Supplementary note: mutational rounds on a nanobody against a YCII-related domain protein

The target was a YCII-related domain-containing protein from Dothideomycetes, a class of fungi. Its binding site poses a mixed chemical problem. Greasy side chains (L18, M22, P26, L29, V36) lie along its helices among charged ones of both signs (E19, K23, R25, E30, K33), and a loop carrying G55, K56 and L57 borders them. A binder must cover the greasy surface without leaving the charges unanswered.

Target sequence: MAAKNEWLVLMKDKPNSLEARMKVRPQHLEALKPQVEAGHWVFGGATLNAPASEGKLDIDGSCMLGVADTKEEILARLKKDVYATSGVWDIDNVQIIPFKCAIRKPM

Starting nanobody sequence: QVQLVESGGGLVQSGDSLRLSCTASGRLSSRADLGWYRQAPGKRRELVADILSGGFIVYADSVKGRFTISRDNTKDTVYLQMNSLKPEDTAVYYCNALDLSTLRSYWGKGTQVTVSS

Folding the sequences together gives this model.
């Protein structure tokens, strides 16, 4: 019997990775679409060094909430992501934190 | 379904300018991110410039100071002003729209830019 758990992912980008991130971002988001529809990722976005403002978006990484039985399944999923294979994510230092979501509203 | 239509490509001489336009033919969220990519023969597609819905702009290092991206949300149009063109800028230029509300990425069919020395 497989119980599904929730995992909060906090991922830093590697230094000087913004151009690489933007280059492959369309591929990253397209690959996420079927996973979101299947319920494997339930939210995601960029983390910022400061709140967004007009013309400014100081991205420092990603935050996602994933559904999987184990932390190892989450890590394997992250390692296949184009952000991991294209040198955007500092995957070796990812935080994968067990999570119990109480409140989440749609966008 | 969104279709993107590029225009403005052509054959120019080194040092010339061109302005590319890309217009969406369907509903595109004002929260969509727009961009330009290019692919030269035998090379992989590379980023030229992105302009996100909040106005954040990223340029590839190879075009900084020469190219300017802008958008007109009232016309669902993104522009690329290309100044001081070099033979190295020769490529097919593709428009990209990324609609975060649907996680759909749309690509134009491309417009050829050829810069002769």

Nanobody residues are numbered sequentially along the chain. In the starting design, D33 in CDR1 formed a salt bridge with target R25. F56 and V58 in CDR2 packed against L18 and its surroundings, and L103 in CDR3 covered L29, K33 and V36. Structures and outcomes alike are computed, not measured: each effect on binding is a judgment drawn from how a structure prediction model scored the modelled interface. The reference is the best-scoring design so far, and every round started from it.

1. Round 1 combined three mutations: V to F at position 58 (CDR2), L to F at position 98 and R to K at position 104 (both CDR3). The variant scored above the starting design and became the reference. V58 had packed on L18 and M22; F58 covered both and reached E19. At 98, the contact moved from R25 to L29, while residue 104 only grazed K33 before and after. The larger F58 surface probably suited the greasy patch, although the three changes were not separated.

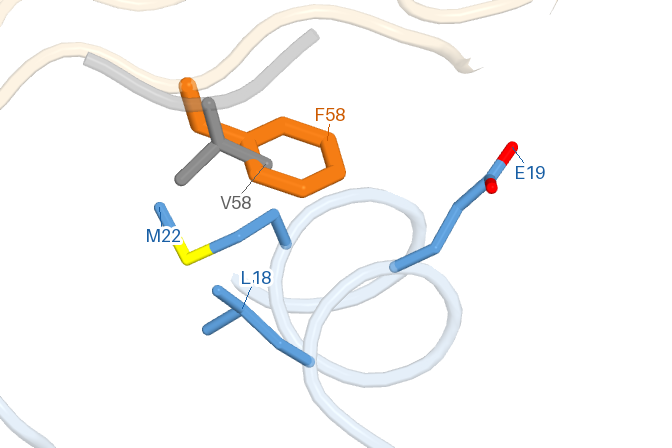
Close-up of V to F at position 58 with target residues L18, E19 and M22; the old side chain is gray, the new one orange and the target blue. These views use one predicted model apiece and draw its polar contacts as dashes; only those that persist from model to model count as bonds in the text.

2. Round 2 paired D to N at position 33 (CDR1) with L to F at position 100 (CDR3). By the model, this variant was far less likely to bind, and the reference stood. D33 had formed the salt bridge with R25, and L100 had packed on L29. The model did not settle on a reliable placement for the variant, so its new contacts cannot be read. Asparagine has no charge to pair with R25, a likely contributor, but the effect of F100 remains entangled with it.

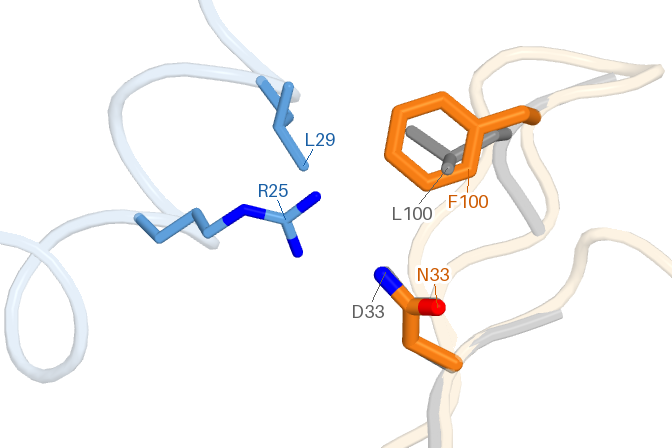
Close-up of D to N at position 33 and L to F at position 100, with target residues R25 and L29.

3. Round 3 brought G to S at position 54 and F to L at position 56, both in CDR2. The pair was predicted to bind worse than the reference, which was kept. G54 had shared a backbone-to-backbone hydrogen bond with target G55, and S54 held no steady contact. L56 touched more than F56 had, adding A52, G55 and K56 to L57. Wider contact at 56 therefore did not bring a better score; the lost backbone bond may have counted against the pair.

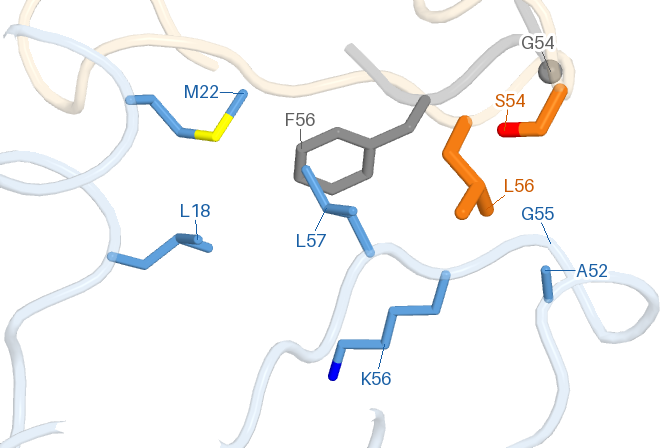
Close-up of G to S at position 54 and F to L at position 56, with target residues L18, M22, A52, G55, K56 and L57.

4. Round 4 joined D to Y at position 50 (CDR2) and N to L at position 96 (CDR3). The result scored above the reference and replaced it, so Y50 and L96 were carried forward. D50 had packed on M22 alone; Y50 packed on M22 and P26. N96 had made no steady contact, whereas L96 also lay against P26. Replacing a charged and a polar side chain with larger, greasier ones plausibly suited this surface, though neither mutation can be credited alone.

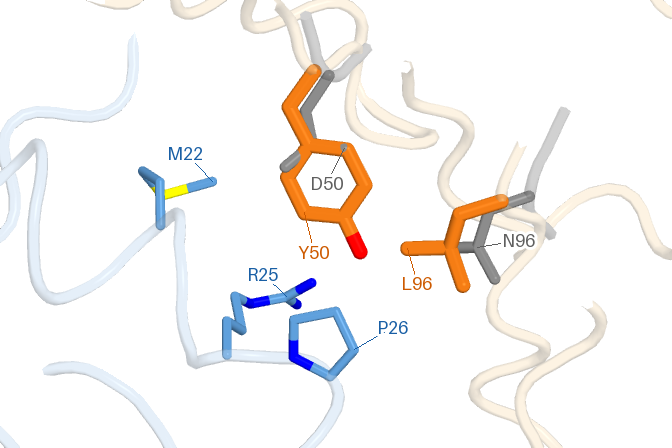
Close-up of D to Y at position 50 and N to L at position 96, with target residues M22, R25 and P26.

5. Round 5 set L to N at position 34 (CDR1) beside Y to D at position 50. The score was level with the reference, which was retained. Residue 34 touched nothing on the target in either form. D50 kept M22 but gave up P26, while elsewhere L100 regained L29 and R31 regained M107. Those gains may have offset the smaller contact at 50, so Y50 did not look indispensable.

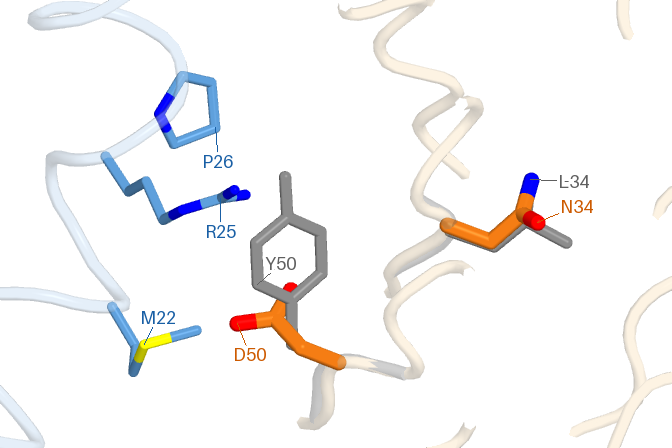
Close-up of L to N at position 34 and Y to D at position 50, with target residues M22, R25 and P26.

6. Round 6 coupled D to E at position 33 with Y to D at position 50. The model rated the pair less likely to bind than the reference, which did not change. E33 preserved the salt bridge with R25, as expected from its equal charge. D50, however, only grazed M22 and R25, where Y50 had packed on M22 and P26. The weakened packing at 50 is a possible reason, but the pair does not isolate it.

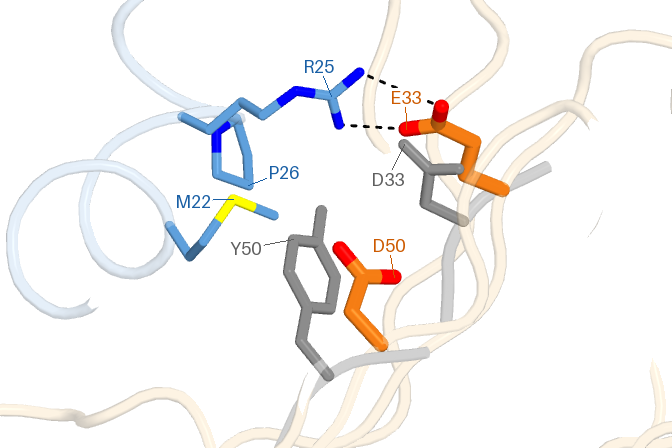
Close-up of D to E at position 33 and Y to D at position 50, with target residues M22, R25 and P26.

7. Round 7 changed three positions: Y to T at 50, F to L at 58 and F to L at 98. Predicted binding was about equal to that of the reference, and nothing was carried forward. T50 lost P26 but held M22. L58 kept all of F58's partners, L18, E19 and M22, and L98 exchanged E30 for R25 while keeping P26 and L29. Leucine is still large and greasy, which may be why the combination held its score.

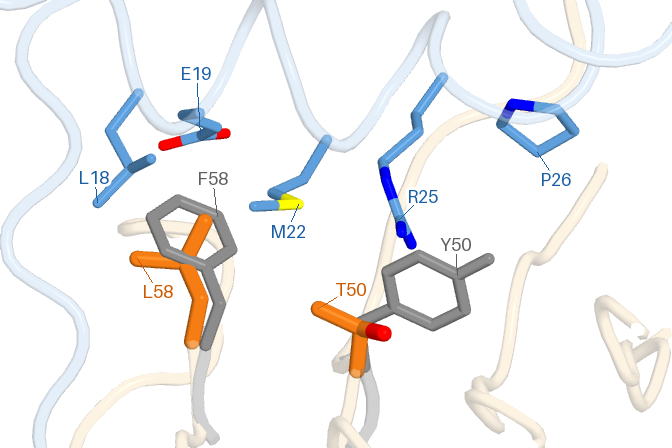
Close-up of Y to T at position 50 and F to L at position 58, with target residues L18, E19, M22, R25 and P26.

8. Round 8 put F to I at position 58 together with S to T at position 105 (CDR3). The variant scored far below the reference, which remained in place. F58 had packed on L18, E19 and M22, and S105 had hydrogen-bonded to E30. With no dependable pose for the variant, the replacement contacts are unknown. Isoleucine is greasy and threonine can still hydrogen-bond, so simple chemistry does not explain the size of the drop.

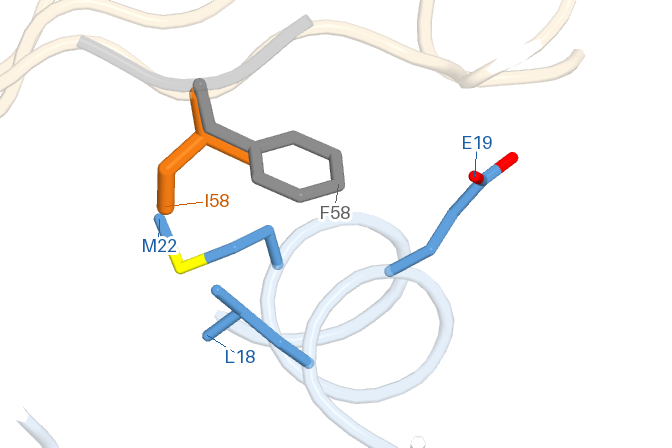
Close-up of F to I at position 58, laid onto the earlier design's pose, with target residues L18, E19 and M22.

9. Round 9 introduced G to S at position 55 (CDR2) and S to V at position 105. No real difference from the reference was predicted, and the reference stayed. Residue 55 only brushed target G55 in both forms. V105 could not keep the side-chain hydrogen bond to E30, but it packed on P26 and E30. Greasy contact with P26 may have compensated for the lost bond.

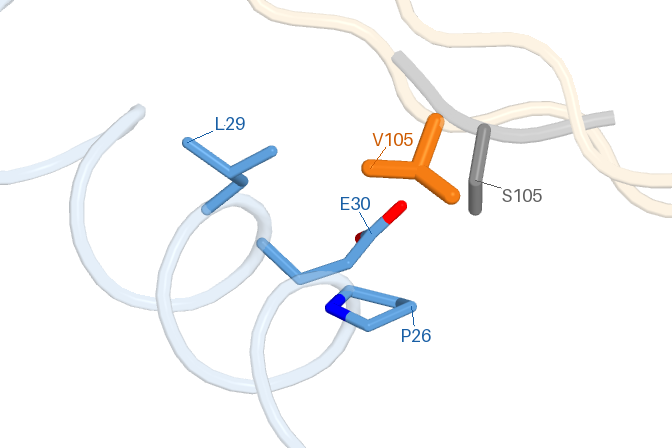
Close-up of S to V at position 105 with target residues P26, L29 and E30.

10. Round 10 made F to G at position 58 and F to Y at position 98. Predicted binding was far worse, and the reference was unchanged. G58 lost the contacts with L18, E19 and M22. Y98 kept L29 and added a hydrogen bond to its backbone, but let go of P26 and E30. Glycine has no side chain to cover the greasy patch, a likely part of the loss, though Y98 may have shared in it.

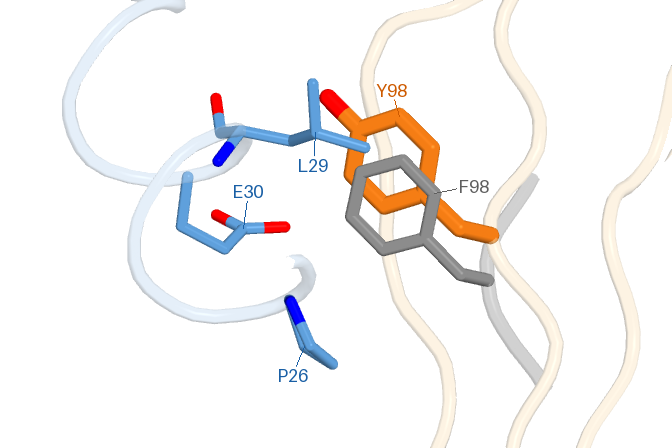
Close-up of F to Y at position 98 with target residues P26, L29 and E30.

11. Round 11 combined G to E at position 54 with F to V at position 56. The variant scored below the reference and was set aside. G54 had lightly touched G55, and E54 only grazed L57. V56 packed on G55, K56 and L57, more residues than F56 had reached, while F58 lost E19. The contact changes do not clearly account for the result.

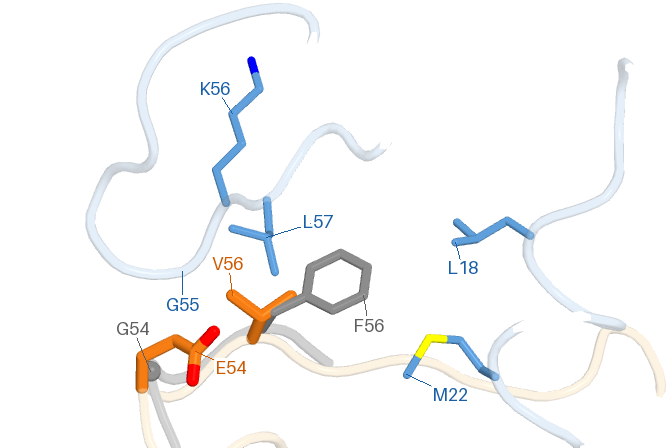
Close-up of G to E at position 54 and F to V at position 56, with target residues L18, M22, G55, K56 and L57.

12. Round 12 shortened two CDR3 side chains, L to A at position 96 and L to T at position 103. The model judged binding far less likely, so the reference was kept. A96 dropped P26. L103 had packed on K33, but T103 merely skimmed K33, V36 and E37, and the neighboring backbone hydrogen bond from T102 to K33 disappeared. Less greasy surface at both positions probably hurt, in shares that cannot be divided.

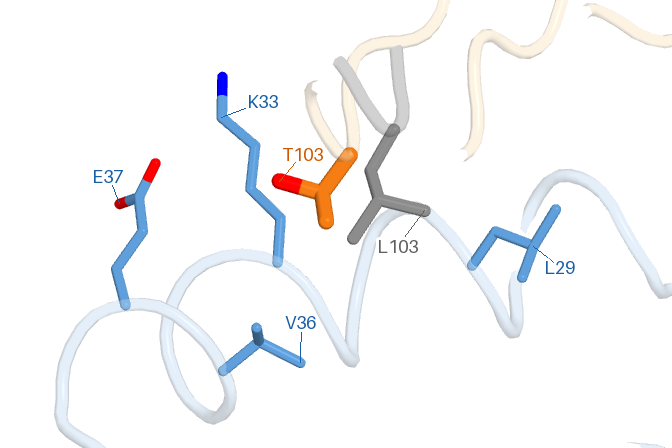
Close-up of L to T at position 103 with target residues L29, K33, V36 and E37.

13. Round 13 altered F to A at position 58, F to Y at position 98 and L to P at position 103. It fell far below the reference, which held. Before the change, F58 had covered L18, E19 and M22, F98 had packed on P26, L29 and E30, and L103 on K33. No trustworthy pose emerged to show what replaced them. Alanine offers far less greasy surface than phenylalanine, a plausible contributor among three.

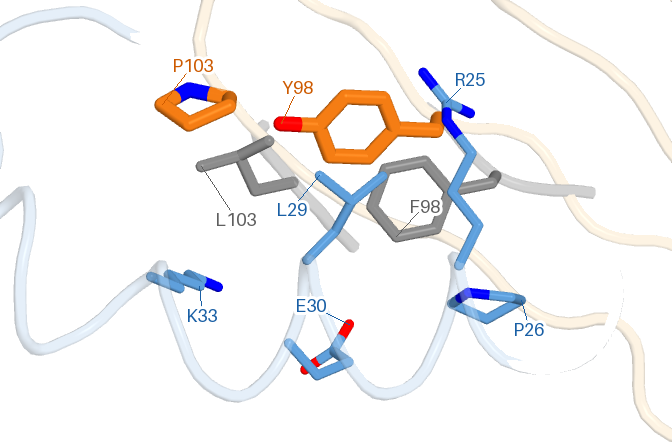
Close-up of F to Y at position 98 and L to P at position 103, with target residues R25, P26, L29, E30 and K33.

14. Round 14 swapped F to L at position 56 and L to F at position 96. The pair was predicted to bind worse, leaving the reference as it was. L56 again spread over A52, G55, K56 and L57, where F56 had packed on L57. F96 stayed on P26, but F98 lost its own contact there. The aromatic ring at 56 may matter in a way that a count of neighbors misses.

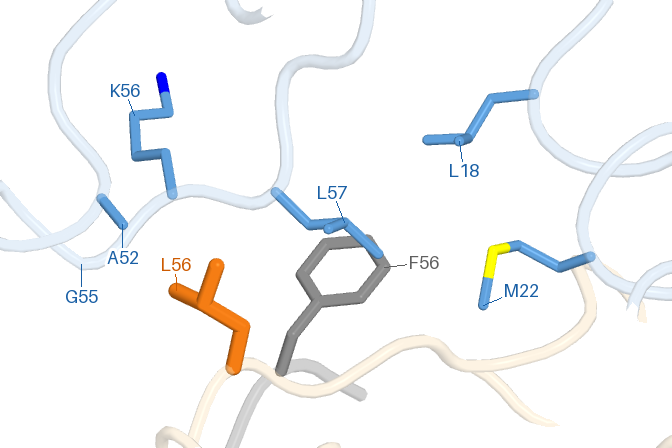
Close-up of F to L at position 56 with target residues L18, M22, A52, G55, K56 and L57.

15. Round 15 united D to E at position 33 and T to K at position 102 (CDR3). This variant scored above the reference and took its place, carrying E33 and K102 forward. E33 maintained the salt bridge with R25, and K102 maintained the backbone hydrogen bond to K33. Y50 now also packed on R25, and F56 on A52. Those added contacts may have helped, but the gain cannot be assigned to either mutation.

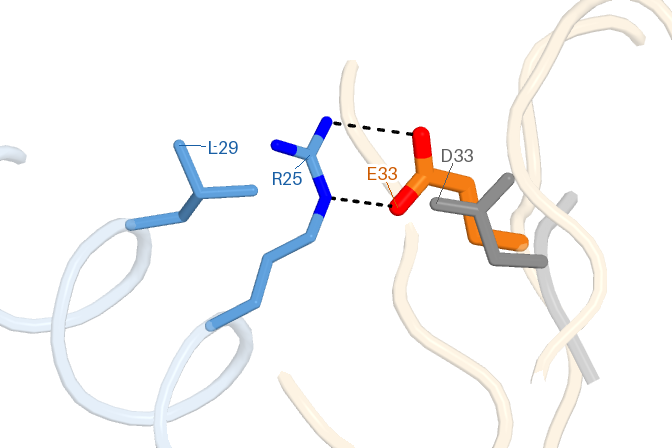
Close-up of D to E at position 33 with target residues R25 and L29.

16. Round 16 merged L to M at position 52 (CDR2) with F to L at positions 58 and 98. Its score was far below the reference, which survived. M52 exchanged R25 for L57 while keeping M22. L58 lost E19, L98 held only L29, and Y50 let go of R25 and P26. The same two leucines had been tolerated in round 7, so M52 is a suspect, but the backgrounds also differed.

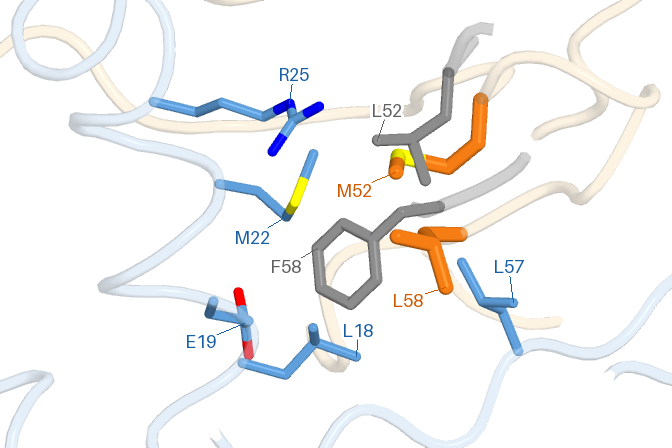
Close-up of L to M at position 52 and F to L at position 58, with target residues L18, E19, M22, R25 and L57.

17. Round 17 linked F to L at position 58 with L to D at position 103. Binding was predicted to be far worse, and the reference was not replaced. F58 had packed on L18, E19 and M22, and L103 on L29, K33 and V36. The model offered no reliable pose for the variant. A charged aspartate is poorly matched to greasy L29 and V36, which probably contributed.

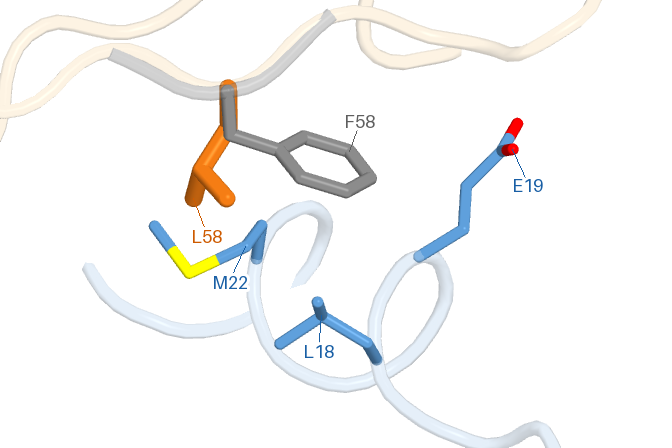
Close-up of F to L at position 58, laid onto the earlier design's pose, with target residues L18, E19 and M22.

The best design overall was the reference set in round 15, which combined the mutations of rounds 1, 4 and 15. It scored far above the starting design, with a confidently predicted interface.

Final nanobody sequence: QVQLVESGGGLVQSGDSLRLSCTASGRLSSRAELGWYRQAPGKRRELVAYILSGGFIFYADSVKGRFTISRDNTKDTVYLQMNSLKPEDTAVYYCLAFDLSKLKSYWGKGTQVTVSS

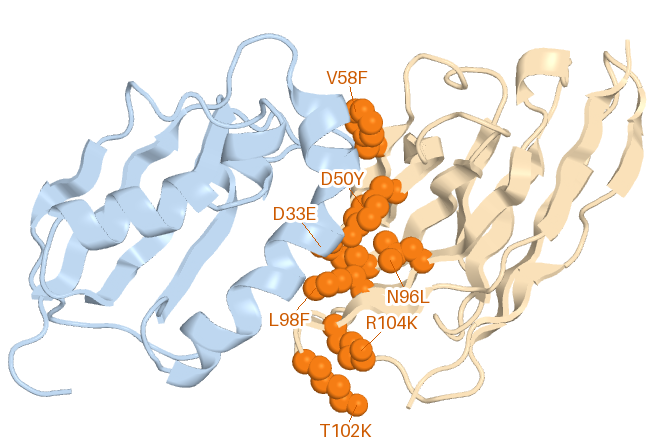
The whole final complex, with the target pale blue, the binder pale orange and the side chains that differ from the start shown as orange spheres.

Taken together, the predictions favor a binder that lays large greasy side chains over the target's helices and keeps an acid facing R25. At position 58, phenylalanine covered L18, E19 and M22. Leucine was tolerated once, but every combination with isoleucine, alanine or glycine there scored far lower. At 103, leucine is favored over L29, K33 and V36; threonine, proline and aspartate all appeared in heavily penalized variants, always with other changes. At 33, a negative charge is the safer choice: aspartate and glutamate both paired with R25, whereas the uncharged asparagine came with a large predicted loss.

Around P26, leucine at 96 and phenylalanine at 98 served the best design, though leucine at 98 once held level. Position 50 was more forgiving: tyrosine reached M22, R25 and P26 in the final model, yet aspartate and threonine each matched the reference in one combination. At 105, serine bonded to E30, but valine also kept pace. Phenylalanine at 56 is worth keeping near L57, since variants with leucine or valine scored lower despite touching more residues, and glycine at 54 was never replaced without a predicted loss. The predictions advise against trimming the greasy side chains at 58 and 103, placing a charge at 103, or removing the charge at 33. Because most mutations came in combination, these remain preferences of the model, not proven rules.